Designing a minibinder for a Runella toxin

The target is a RelE/ParE family toxin from a type II toxin-antitoxin system in Runella. Its binding site is mostly helical, a patch of aromatic and other nonpolar side chains bordered by charged ones.

The target sequence, which may be one domain of the protein: MAKARLTKEAREDLENIFFELSEYSDAYAKDWTDDFFHQMELLEKFPHLGKIVAKMQMKSLREILVGKYNVTYAVSEEDILVLAIRHSSLK

The starting binder, 65 residues long: MSEEEEDEEEIALKRIIIAPLMPIALSLIEQAKKTKDDDEKKKELMKMAKRVFLQILQVAFNLNN

Every structure and binding change described here is a computational prediction, not an experimental observation.

The binder lays two helices across the site. From the first, M22, L26 and I29 gather around target F18, while E10 and R15 form salt bridges with target K3 and E41. From the second, F53 lies against target F18 and F19, and I56, L57, A60 and F61 surround target F37. Each candidate is built on the best binder so far, called the working design, and compared with it.

The first candidate, E10K+L26A+L57V, is predicted to be a far poorer binder than the starting design. No reliable bound arrangement emerges, so only the old contacts offer clues. E10K puts a positive charge where a negative one paired with target K3, and the other substitutions shorten leucines that covered target F18 and F37. Any of these could contribute.

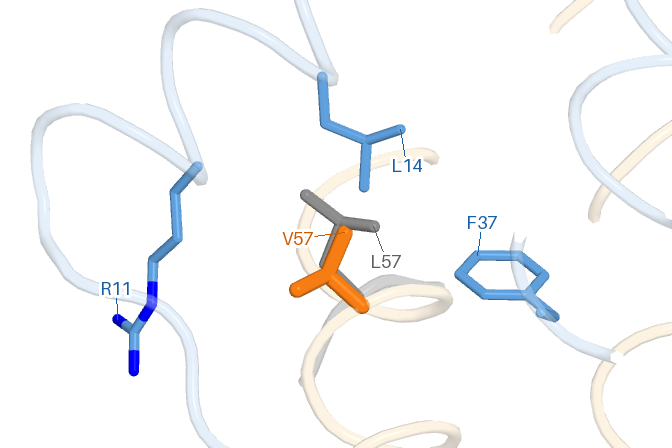
Binder L57V with target R11, L14 and F37; close-ups show the old side chain in gray, the new in orange and target residues in blue. The close-ups each come from a single predicted structure, whose polar contacts are dashed; some don't hold up in repeat predictions, and the text doesn't count them.

Against the target, E8L+A25P+I29V is expected to perform far worse than the working design. Its placement is also uncertain. Binder E8 and A25 only graze the target to begin with, whereas I29 rests on target F18, F19 and S22. Valine has less reach, and proline, lacking a backbone hydrogen bond donor, may distort the first helix.

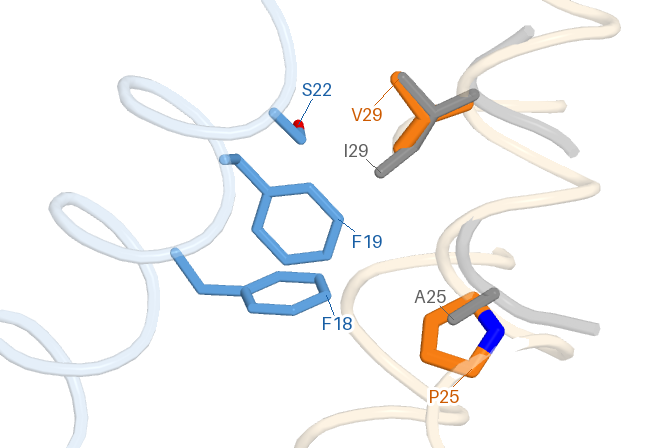
Binder I29V and A25P beside target F18, F19 and S22.

L26Y+A60L+L63D brings a large loss in predicted affinity. The complex cannot be modelled with confidence. Larger side chains may crowd the places where binder L26 meets target F18 and binder A60 meets target F37. In the binder's tail, aspartate could pair with target R11, but gives up leucine's nonpolar contact there.

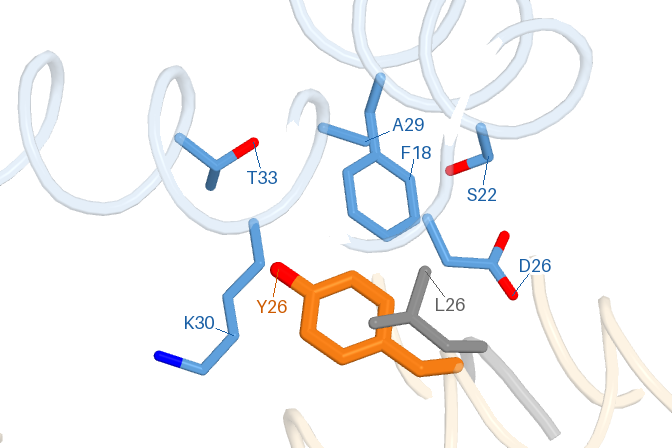
Binder L26Y among target F18, D26, K30 and their neighbors.

The predicted effect of I18E+M22W+E30Q on binding is neutral. Tryptophan keeps the methionine's contacts with target F18, K30 and T33, and binder position 18 still just brushes target F37. Glutamine removes a negative charge near target D26, but binder L26 loses its packing and K33 parts from target E23. Gains and losses may cancel, and the substitutions are not kept.

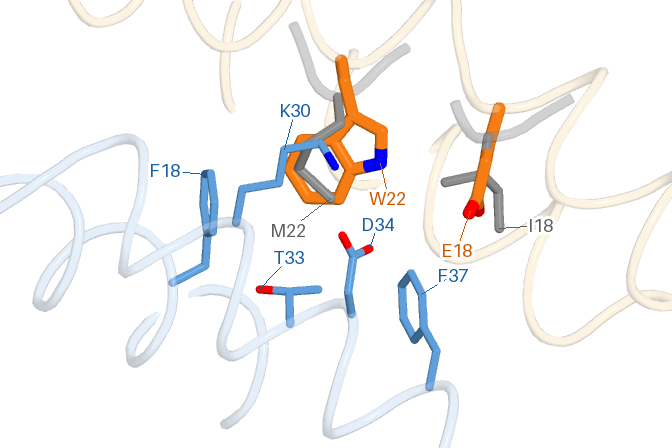
Binder M22W and I18E with target F18, K30, T33, D34 and F37.

Computed against the working design, I11T+F53W comes out flat for binding. Threonine rests on target E41 as isoleucine does, and tryptophan meets the same target residues as phenylalanine: L14, E15, F18, F19 and T33. That surface seems to accept a larger ring without rewarding it, and the starting design stays.

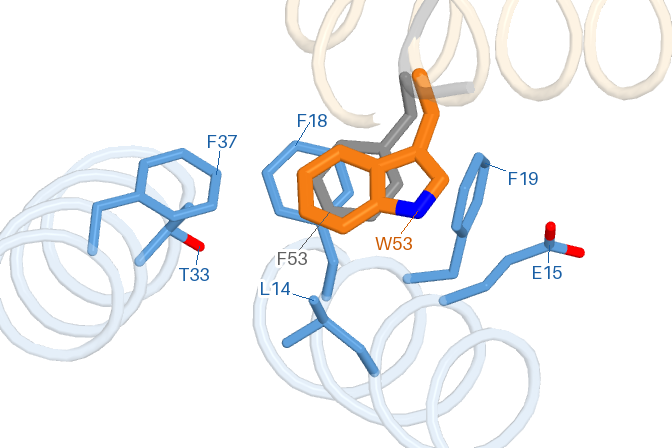
Binder F53W against target L14, E15, F18, F19, T33 and F37.

The E30F variant is predicted to be a weaker binder than the working design. Binder E30 lies against target D26 despite their shared negative charge. Phenylalanine removes that repulsion but makes little contact, plausibly leaving a greasy ring exposed at a polar edge.

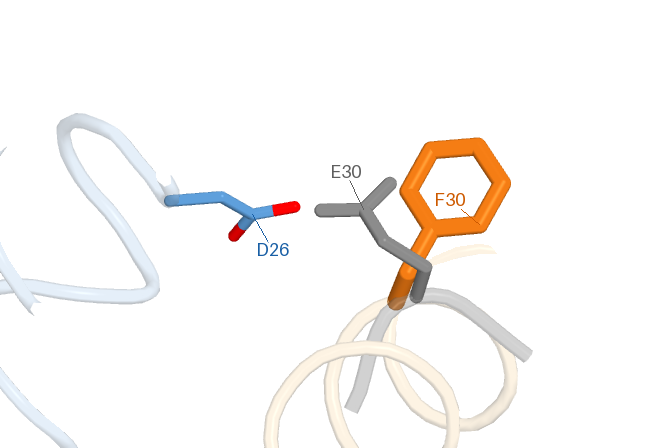
Binder E30F next to target D26.

With K50R, the binder is expected to be on par with the working design. This second-helix lysine touches target E15 and F19, while arginine keeps only F19. Preserving the charge and a long side chain may be enough, and lysine stays.

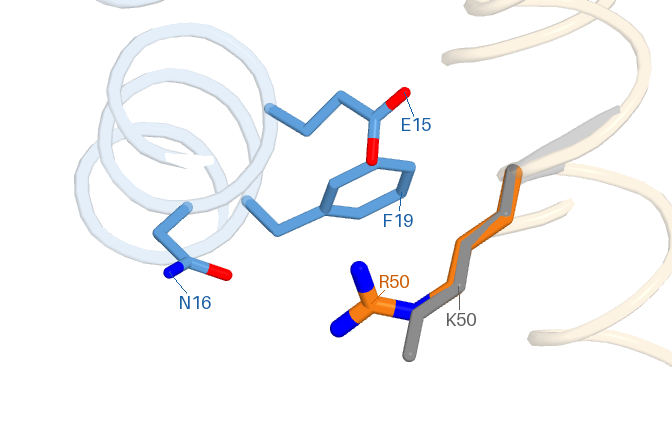
Binder K50R near target E15, N16 and F19.

The L63W candidate performs worse against the target in the prediction. Both side chains lean on target R11 from the binder's tail, so the contacts do not explain the drop.

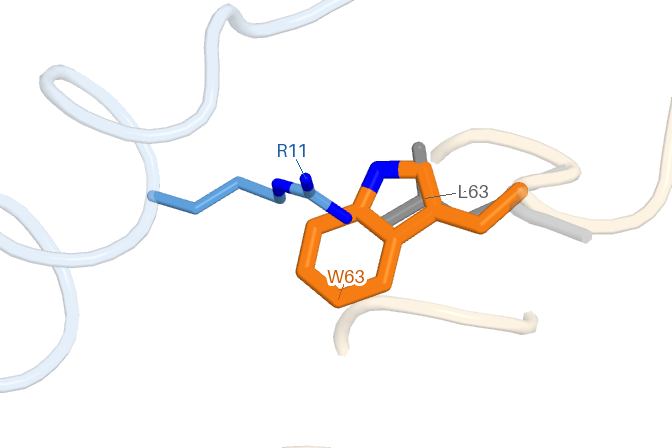
Binder L63W alongside target R11.

I11K+L54K gives a gain in predicted affinity and becomes the working design. Binder K11 keeps the contact with target E41, and K54 reaches target E15, where leucine had no lasting partner. Binder D7 and K33 lose contacts with target M1 and E23, respectively. Both lysines bring positive charge to acidic borders of the site, a plausible benefit, though their shares cannot be separated.

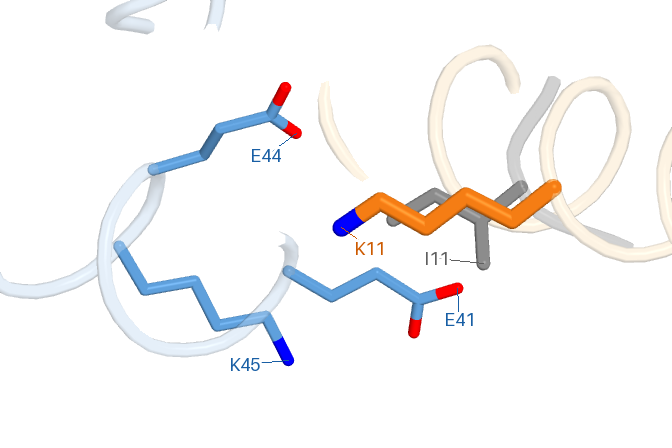
Binder I11K with target E41, E44 and K45.

The modelled effect of L26I+F61L is strongly unfavorable for binding. Binder F61 spans target L6, F36, F37 and M40, but leucine reaches only L6 and F37. At binder position 26, isoleucine touches target D26 and K30 and lets go of F18. Both substitutions thin the coverage of the nonpolar patch, which probably accounts for the loss.

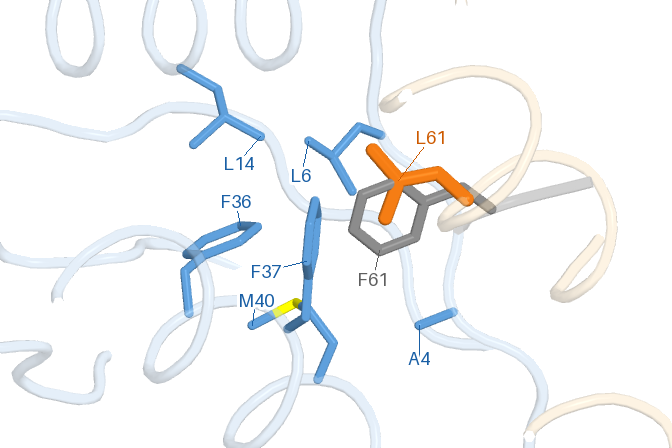
Binder F61L among target L6, F36, F37, M40 and nearby residues.

For R15W+M46K, the computed outcome is negative for binding. Tryptophan lies on target F37 but trades the salt bridge with target E41 for a hydrogen bond. Lysine gives up the methionine's hold on target F19 and scarcely reaches E23. New contacts from binder L26 and K33, to target K30 and E23, apparently do not compensate.

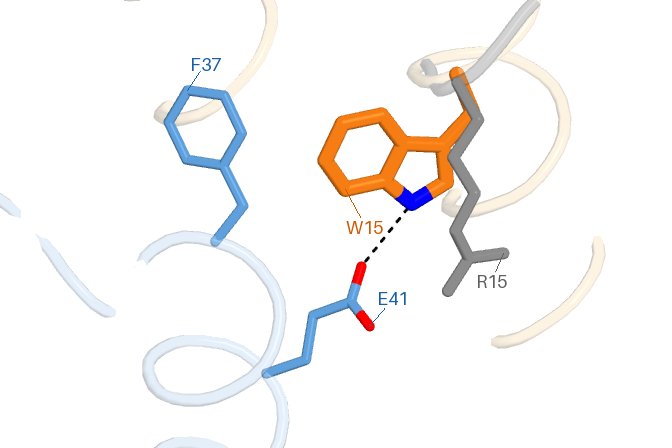
Binder R15W beside target F37 and E41.

The Q55L+L57I+L63I variant is a stronger predicted binder, and all three substitutions carry forward. Binder position 57 keeps target L14 while exchanging F37 for R11 and E15. Binder I63 settles against target R11, which leucine was by now only skimming, and position 55 has no stable target contact either way. The branched isoleucines may fit this target helix better, but no substitution is tested alone.

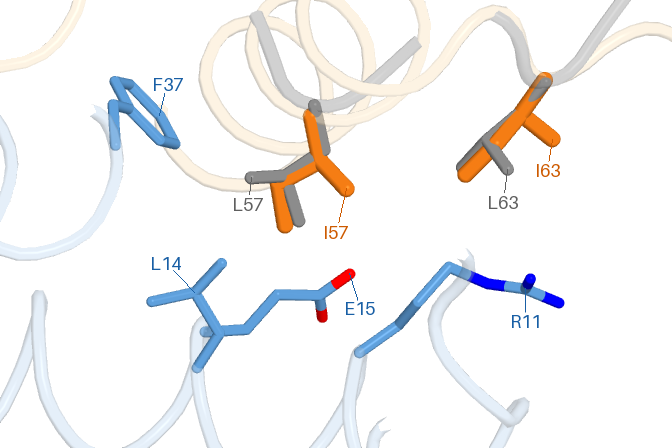
Binder L57I and L63I with target R11, L14, E15 and F37.

F53M+F61R is predicted to make a far poorer binder than the working design. No dependable complex emerges. The candidate removes both aromatic rings that the second helix presses into the target, and arginine would bring a charge among the nonpolar target residues L6, F36, F37 and M40, where burial is likely costly.

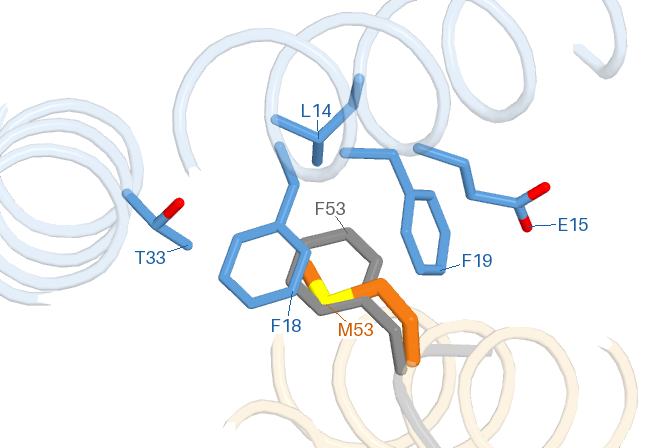
Binder F53M facing target L14, E15, F18, F19 and T33.

Against the target, P23A is expected to perform better, and it joins the working design. Neither proline nor alanine makes a lasting target contact here, although binder K54 gains a salt bridge with target E15. Alanine suits a helix much better than proline, so the benefit may come indirectly from a more regular first helix.

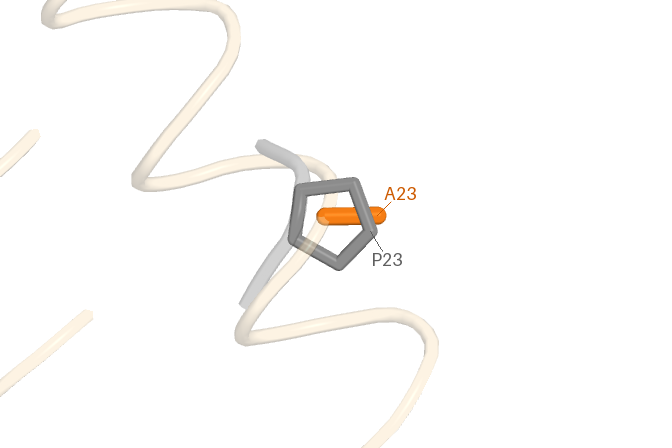
Binder P23A, with no target residue close enough to draw.

E10W+I29T leads to a loss in predicted affinity. Tryptophan abandons the salt bridge with target K3 and finds no steady replacement. The smaller, polar threonine loses target F18 and only grazes F19 and S22, while binder L26 slips from target K30. Either substitution could be responsible.

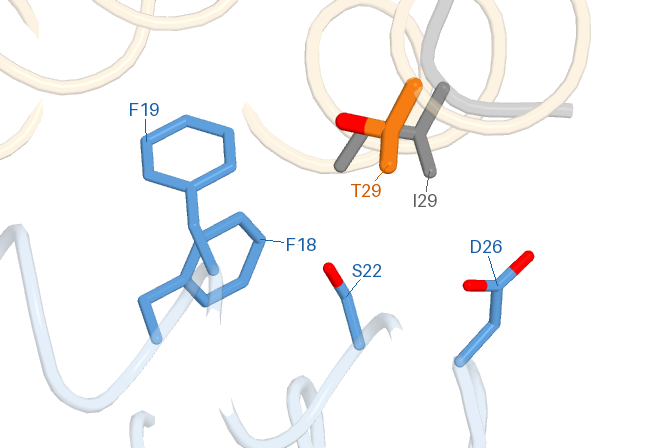
Binder I29T near target F18, F19, S22 and D26.

On its own, R15W has an unfavorable predicted effect on binding. Tryptophan spreads over target D34, F37 and H38 and hydrogen bonds to E41, but the salt bridge is gone. Binder K11 also ends up near the like charge of target K45, and I63 loses target R11. The added surface seems a poor trade for the charge pair and the surrounding fit.

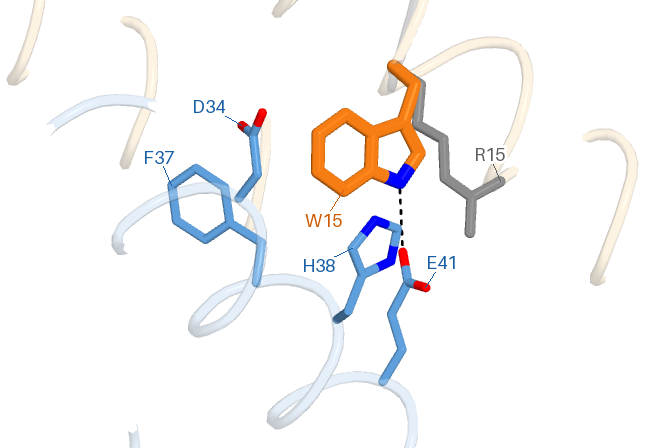
Binder R15W with target D34, F37, H38 and E41.

The best design overall carries I11K+P23A+L54K+Q55L+L57I+L63I. It is predicted to bind far better than the start, with a confidently modelled interface.

Its sequence: MSEEEEDEEEKALKRIIIAPLMAIALSLIEQAKKTKDDDEKKKELMKMAKRVFKLIIQVAFNINN

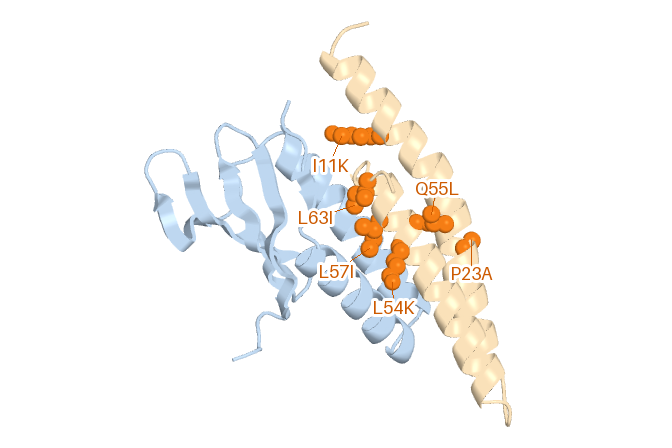
The final complex, with the target in pale blue, the binder in pale orange and side chains that differ from the start as orange spheres.

The predictions favor a binder that covers the target's nonpolar patch closely. That means an aromatic ring at binder position 53 over target F18 and F19, and phenylalanine at 61 against target L6, F36, F37 and M40. Nonpolar binder residues M22, L26, I29, M46 and I56 fill in around them, with small alanines at 49 and 60 and isoleucines at 57 and 63 beside target R11.

Around the rim, they favor complementary charges: binder E10 for target K3, K11 for target E44, R15 for target E41, K33 for target D26 and K54 for target E15. Within the binder's first helix, alanine is preferred to proline at 23. The clearest things to avoid are tryptophan at binder positions 15 and 63 and phenylalanine at 30, each of which lowers predicted binding alone. Combined substitutions also caution against adding proline to a helix, and against making the central nonpolar side chains smaller or charged.